Reading a binder for a zinc-protease, one mutation at a time

An arginine in the middle of a strand gives this site its character: a charged side chain among greasy neighbours, with a leucine-bearing helix close by. The target is a zinc-protease from Enterobacteriaceae, and the sequence shown may be only one domain of it.

Target sequence: MGYIGKCWRRPSAPSDRIEVRLQVNTGSLTESTQQSGFSHVIPRIALTQSGGLDAAQARSLWQQGVDPKRPMPPVIVSYDSTLYNLSLPNNRNDLLKEALTYLANISGKLTITPVTVNHALSSEDMVATWPADTKEGWWRYRLKGSALLGHDPAEPLKQPVDAAKIQSFYEKWLHP

The binder is a 64-residue miniprotein, and it starts as the first incumbent.

Starting binder: VTFFYRDDDGFAYFSYEDGDDHVVLRFSSGNVTLTIETDDPDDFTDLVEELFLEAFERLLRRRR

Structure prediction before any mutation:
């Protein structure tokens, strides 16, 4: 249940942003007990890859893809979905094309190796859980320590993580 | 307007909603859905036409 409750109101005034969202209908509930935390590793790998752009383009895309008036995490992992967010300035069709290229590549063409996994796990935590003051936050509290929550997103990921097992999980995560 | 089609990964759809200075373009295939939306359709229109024509040409292309 991916839910961001504070964005209820449709803007009654025009926005100067183009909102681009990629939703994958897989979240942390798809993890087995042996795959604890894997649903967070996948988007961390994605955010550390250039997705068909050069590294400067990818960095610029994510820097410009945050609406300063309504900042959102680049990725939100929920129990049943994973959501990538880019809020781009209007009048920037170049950024929109870059965003579409980037999102298409990370949705199905991730490079998962020991090097890319270690890089993703050593990066700053760029993957958020849903806010604690929402219904998803309440469900996280109720599920803490249960078998249904393979990994508490608020807790650090354990290392090392086997890249081959991440690759197998990725295939299930993308094609369940 | 919603446009459904089948691709190699199973069921897919493409939808375009337009009304009162708000545009939503949505494409879904398999487990993934891409949504692009804006309150400024004038700046978005050329890209929407490009994406829609590309999707329409894919749907006209026959598969056996």

The arginine is the target's R21. Binder strand 4 runs beside it, with backbone hydrogen bonds from N31, T33, T35 and E37 to target N25, Q23, R21 and E19. Binder E37 also forms a salt bridge with R21. Binder L34, I36 and L51 rest on target L100, a helix residue. All structures and outcomes here are computed, taken from a model's own scoring of the interface, and nothing has been measured.

The first variant carries three mutations: T to W at position 33 and L to Y at position 34, both in strand 4, and D to N at position 40, in the loop after it. What happens to predicted affinity?

Result: Predicted affinity decreases, and the incumbent stays. W33 keeps the backbone bond to target Q23, and Y34 still rests on L22 and L100. The clearest loss is at position 40, where D40's hydrogen bond to target N90 fades to a glancing contact. That may contribute, but the three mutations cannot be separated.

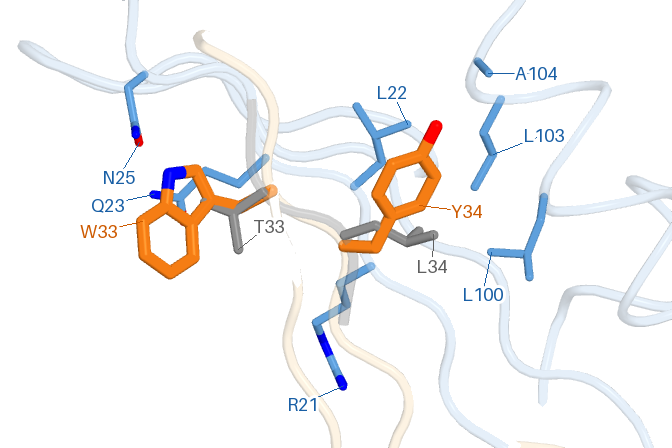
T to W at position 33 and L to Y at position 34, with the old side chains gray, the new ones orange and target residues, including L22, Q23 and L100, blue. Each close-up shows one of several predicted models, with close polar atoms joined by dashes; only those that persist from model to model count as bonds in the text.

Next, a single mutation, T to I at position 38, near the end of strand 4. Does the extra nonpolar bulk pay?

Result: It does not; predicted affinity decreases and the incumbent stays. Both T38 and I38 sit against target I18, but the pose shifts. Binder N31 loses its contacts with target N25's side, T26 and the backbone of W173, while binder D40 ends up near target D16. Two like charges so close probably repel, which may be part of the cost.

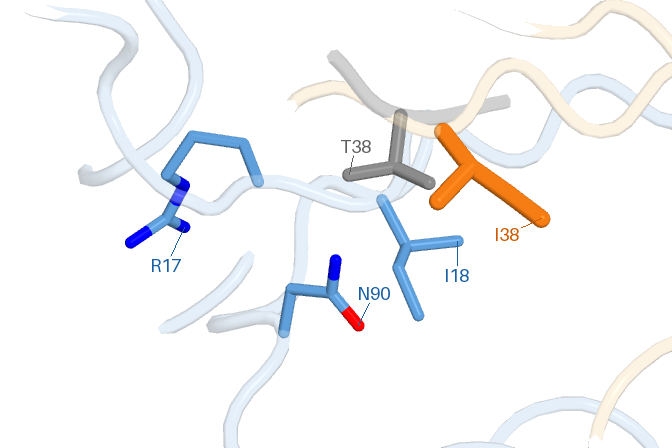
T to I at position 38, with target residues R17, I18 and N90.

Now three neighbours in strand 4 change together: T to Q at position 33, L to D at position 34 and T to E at position 35. How does the strand cope?

Result: Predicted affinity decreases sharply, and the incumbent is kept. The model cannot place this variant reliably, so its new contacts cannot be read. In the incumbent, L34 lies against target L22 and L100. A charged aspartate is a poor match for two leucines, a likely part of the problem, though the other two mutations may share it.

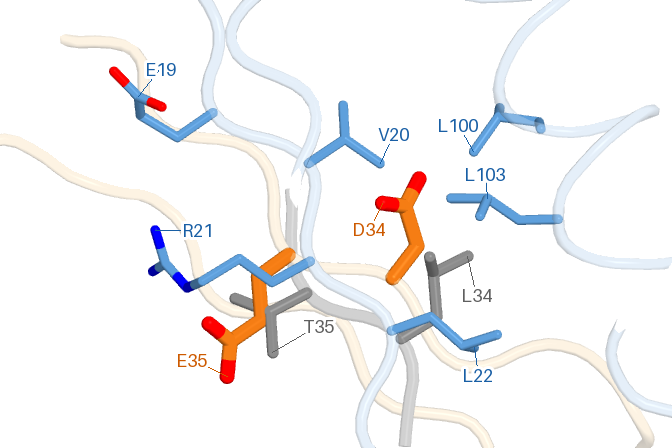
L to D at position 34 and T to E at position 35, laid onto the earlier design's pose, with target residues including R21, L22 and L100.

Consider I to L at position 36, in the same strand. Both side chains are nonpolar and have the same number of atoms. Does the shape matter?

Result: Predicted affinity increases, and this variant becomes the incumbent. I36 touches target V20 and L100; L36 reaches I18 and L96 instead. As the pose shifts, binder L34 gains target L103 and D43 gains I18 and N90, while N31, V32 and D40 each give up a contact. The differently branched leucine probably fits this nonpolar patch better.

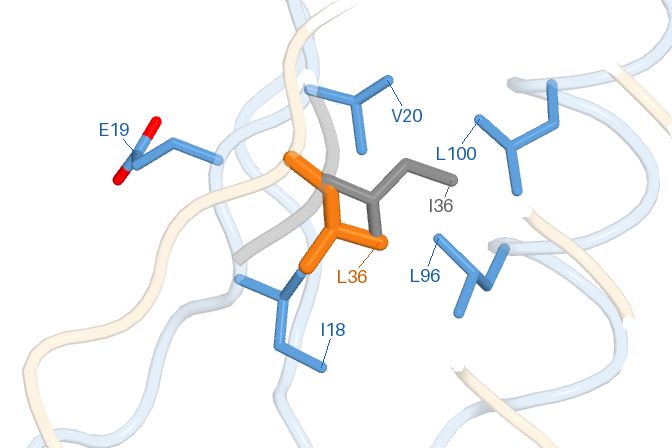
I to L at position 36, with target residues including I18, V20, L96 and L100.

Position 30 is a glycine in the loop leading into strand 4. What does G to M do there?

Result: The incumbent survives, as predicted affinity decreases. G30 has no lasting contact with the target, and M30 only grazes target N25. Meanwhile the pose shifts, and at the far end of helix 1 binder L59, R62 and R63 lose contacts with target S107 and N105. A long side chain in place of none may disturb the loop.

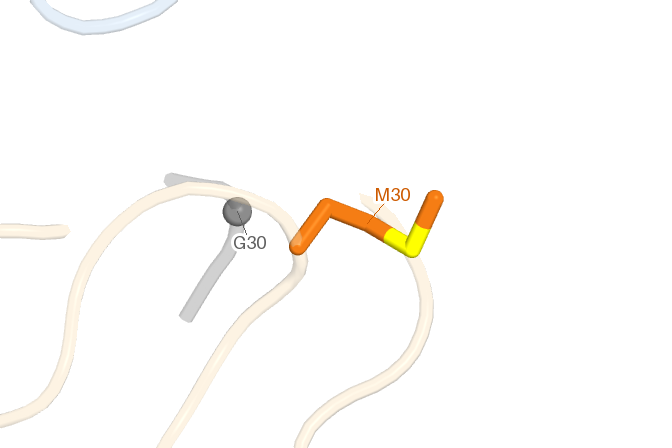
G to M at position 30, with no target residue close enough to be drawn.

Another variant combines Y to W at position 5 in strand 1, L to M at position 47 in helix 1, and R to Y at position 64, the binder's last residue. Where does it land?

Result: Below the incumbent, which stays: predicted affinity decreases. Position 5 is away from the target before and after, and M47 keeps L47's contact with target N93. R64's slight touch on target K109 disappears, and binder R62 and R63 lose their hydrogen bonds to the backbone of N105 and S107. Those losses may matter more than the small gains elsewhere, but no single mutation can be blamed.

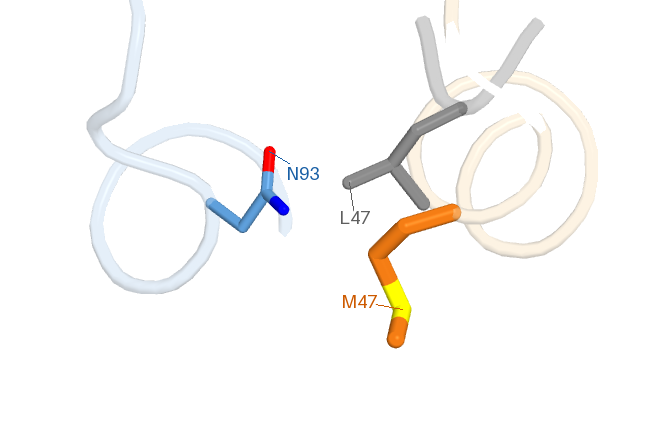
L to M at position 47, with target residue N93.

Three more mutations arrive together: Y to L at position 16 in strand 2, H to Q at position 22 in a loop, and L to F at position 51 in helix 1. Can the interface absorb them?

Result: Predicted affinity decreases sharply, so the incumbent remains. Y16 never meets the target, and H22 only brushes target R10. L51 matters more to the contacts: it rests on target L96 and K97, and F51 touches neither. The larger aromatic ring perhaps does not fit there, though the variant does not isolate it.

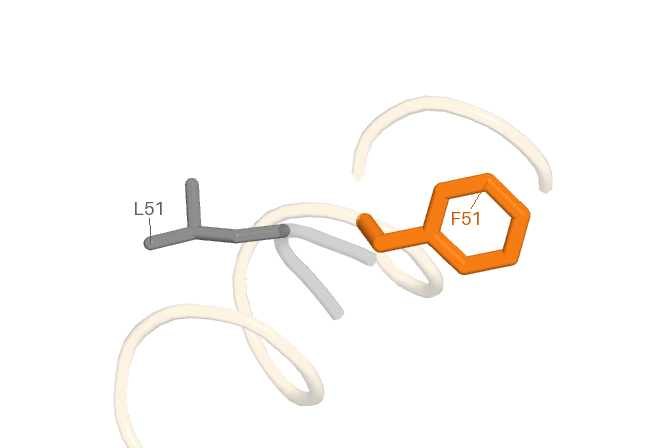
L to F at position 51, with the old binder laid onto the new pose and no target residue close enough to be drawn.

What of D to G at position 20, in a loop?

Result: Predicted affinity holds about level, and the incumbent is unchanged. Neither D20 nor G20 makes a lasting contact with the target, which fits the flat outcome.

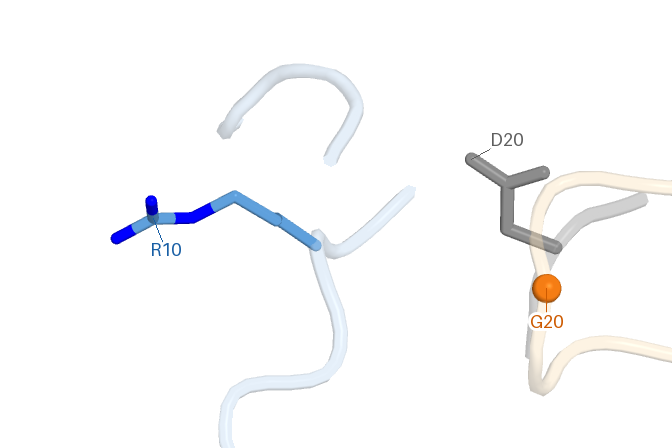
D to G at position 20, with target residue R10.

L to A at position 53 trims a side chain in helix 1. Does a smaller residue do as well?

Result: No, predicted affinity decreases and the incumbent stays. Neither L53 nor A53 touches the target, so the effect must be indirect. The pose shifts: binder L34 leaves target L103, and L36 trades I18 and L96 for V20. Lost bulk may weaken the binder's own packing.

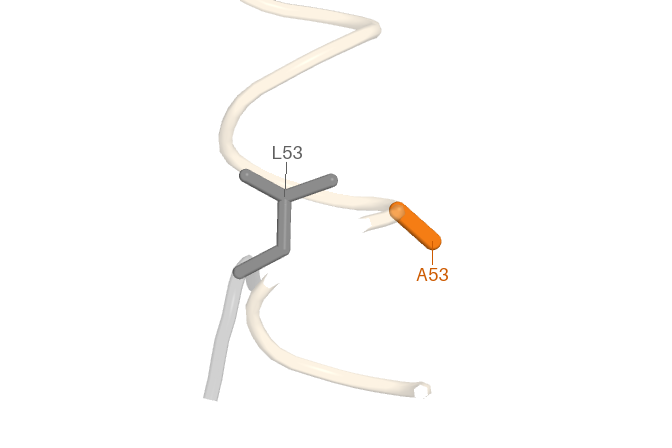
L to A at position 53, with the old binder laid onto the new pose and no target residue close enough to be drawn.

Position 47 returns, this time alone, as L to H. How does a polar ring compare with leucine?

Result: With histidine, predicted affinity decreases, leaving the incumbent in place. H47 still rests on target N93, so that contact does not explain the drop. Binder N31 gains bonds to W173 and H175, while L59 and R63 lose contacts with S107. The contacts give no clear reason.

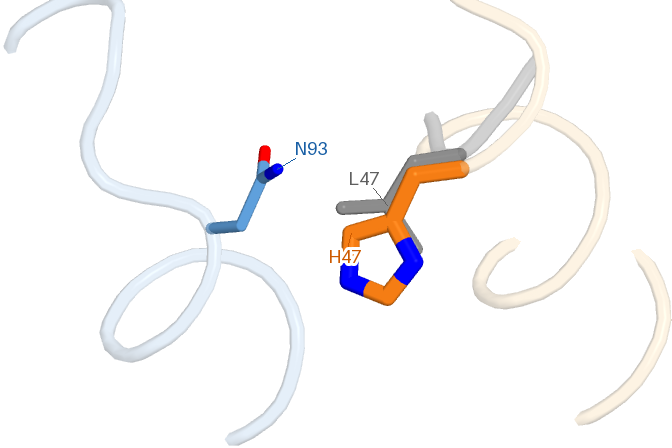
L to H at position 47, with target residue N93.

D to E at position 21 lengthens an acidic side chain in a loop. Does the added reach help?

Result: Predicted affinity is essentially unchanged, and the incumbent stays. D21 only grazes target S12, whereas E21 lies against target R9. Opposite charges should suit each other, yet the new contact brings no visible gain.

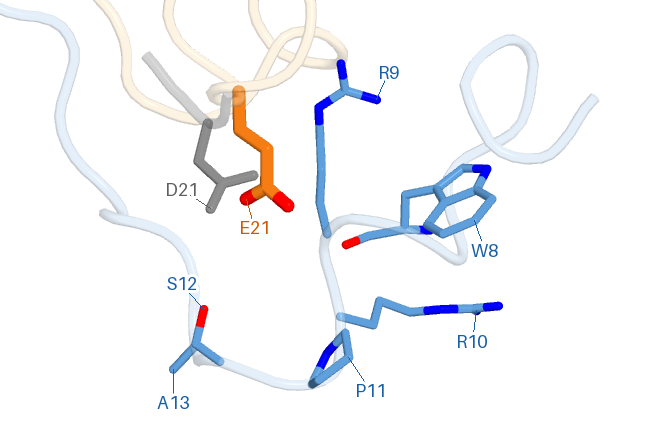
D to E at position 21, with target residues including R9, R10 and S12.

Now F to A at position 27 in strand 3, V to F at position 32 in strand 4, and P to F at position 41 in a loop. Does the trio improve on the incumbent?

Result: Predicted affinity decreases, and the incumbent holds. F32 touches more of the target than V32 did, adding L22 and L174 to V24. Positions 27 and 41 stay clear of it. The pose shifts, however, and binder D43, L59 and R62 each lose a contact. Losing F27's bulk may unsettle the binder itself, but the trio leaves this open.

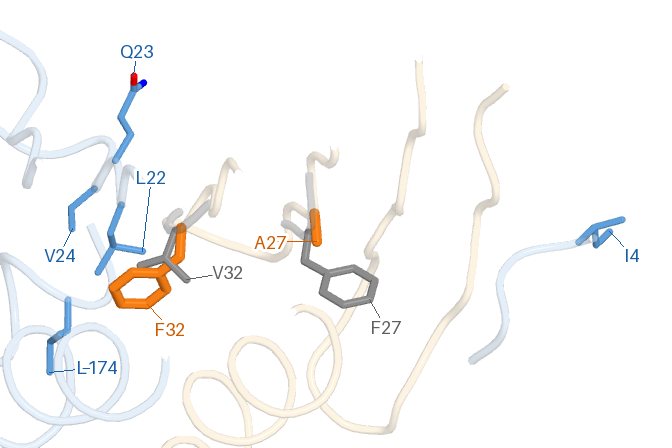
V to F at position 32 and F to A at position 27, with target residues including L22, V24 and L174.

L to F at position 34 is a single mutation at a contact residue. Is a larger nonpolar side chain welcome?

Result: Here too predicted affinity decreases, and the incumbent stays. F34 keeps target L100 and L103 and adds L22, so the count of neighbours is not the explanation. The pose shifts and binder R63 comes away from S107; the ring may simply be too large for the space.

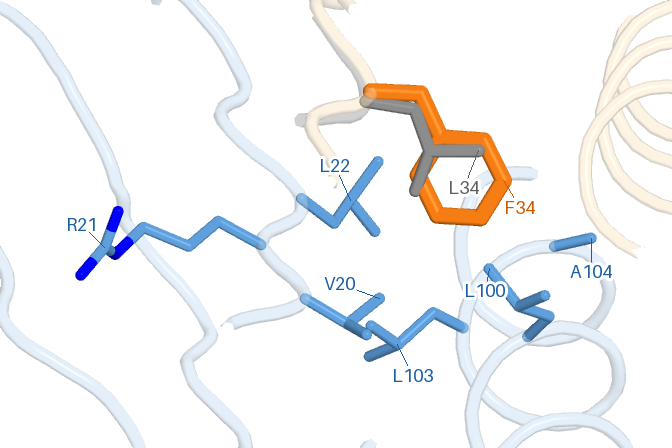
L to F at position 34, with target residues including L22, L100 and L103.

At the end of helix 1, three mutations come together: L to I at position 59, R to N at position 62 and R to L at position 63. What follows from replacing both arginines?

Result: Predicted affinity increases, and this variant is the new incumbent. I59 keeps target A104 and S107. R62's bonds to the backbone of N105 and K109 give way to one from N62 to the backbone of A104. R63's bonds to the backbone of S107 and L174 are replaced by L63's contact with L174 and H175. A nonpolar side chain against L174 is a plausible benefit, but the credit cannot be divided.

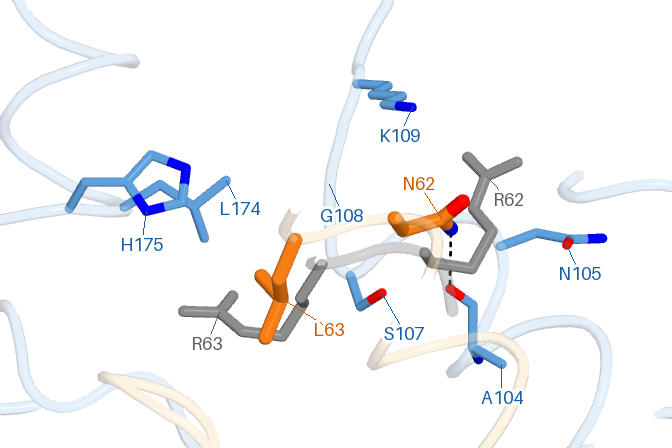
R to N at position 62 and R to L at position 63, with target residues including A104, S107, K109, L174 and H175.

Position 51 comes up again, now alone, as L to D. Can an acid serve beside a lysine?

Result: Predicted affinity decreases sharply, and the incumbent stays. D51 keeps target K97 but loses L96, and binder L47 loses N93. Attraction to the lysine apparently does not repay putting a charge where leucine met leucine.

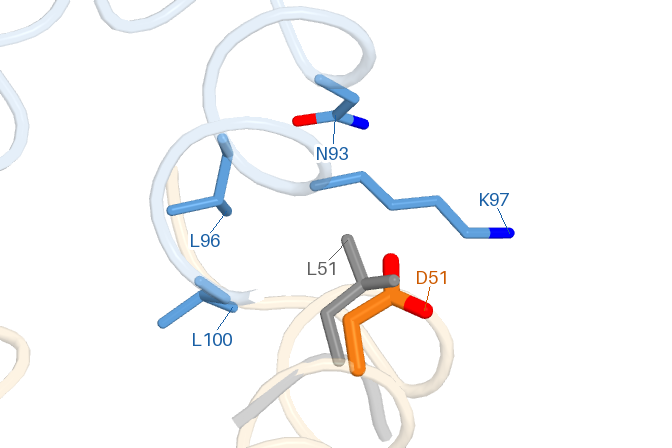
L to D at position 51, with target residues N93, L96, K97 and L100.

Finally, T to I at position 35, in the middle of strand 4. Does the side chain matter here?

Result: Hardly, since predicted affinity stays about the same and the incumbent is retained. The backbone bond to target R21 survives, and I35 also lies against R21. Binder L36 loses L96, which may offset that gain.

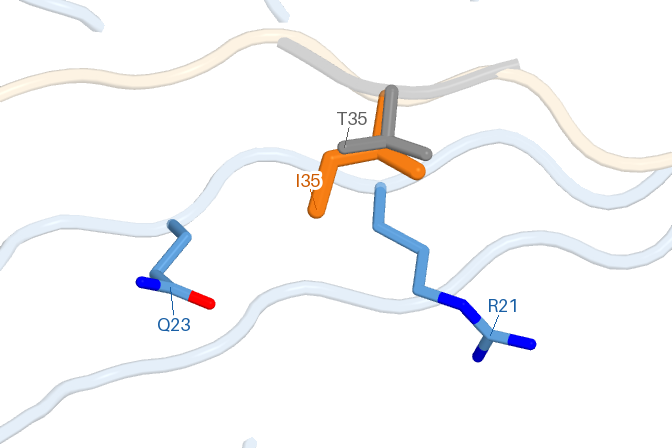
T to I at position 35, with target residues R21 and Q23.

The overall best is therefore the incumbent with L36, I59, N62 and L63. Its predicted affinity is far above the starting binder's, and its modelled interface is confident.

Final binder: VTFFYRDDDGFAYFSYEDGDDHVVLRFSSGNVTLTLETDDPDDFTDLVEELFLEAFERILRNLR

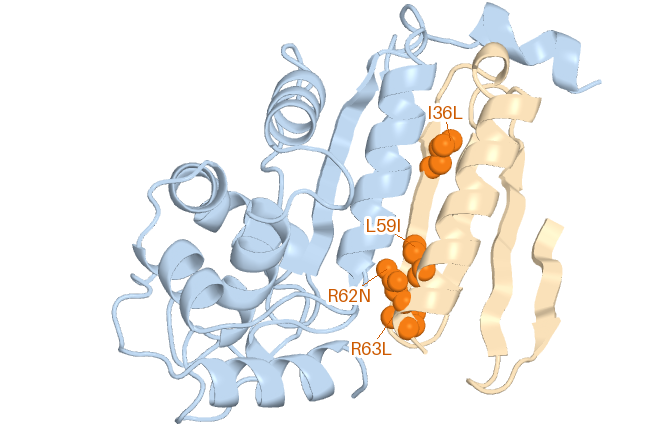
The whole final complex, with the target pale blue, the binder pale orange and the side chains that differ from the start as orange spheres.

What does this target want? The predictions favor a strand laid beside target residues 19 to 25, held by backbone bonds from binder positions 31, 33, 35 and 37. Position 35 accepts threonine or isoleucine about equally, while threonine is favored over isoleucine at 38. E37 suits R21 by charge, though no variant tests it.

Between strand and helix, the predictions favor leucine. At 36 it beats isoleucine. At 34 phenylalanine alone lowers predicted affinity, and tyrosine and aspartate do so in company. At 51 aspartate alone is severe, and phenylalanine falls just as hard within a trio. At 47 histidine is worse alone, and methionine is worse in a group.

Near target A104, S107, L174 and H175, isoleucine at 59, asparagine at 62 and leucine at 63 are favored as a set, with their separate shares unknown. Away from the contacts, G30 and L53 are best kept, while loop positions 20 and 21 tolerate change. Above all, the predictions advise against a charge at 51 or a bulky ring at 34.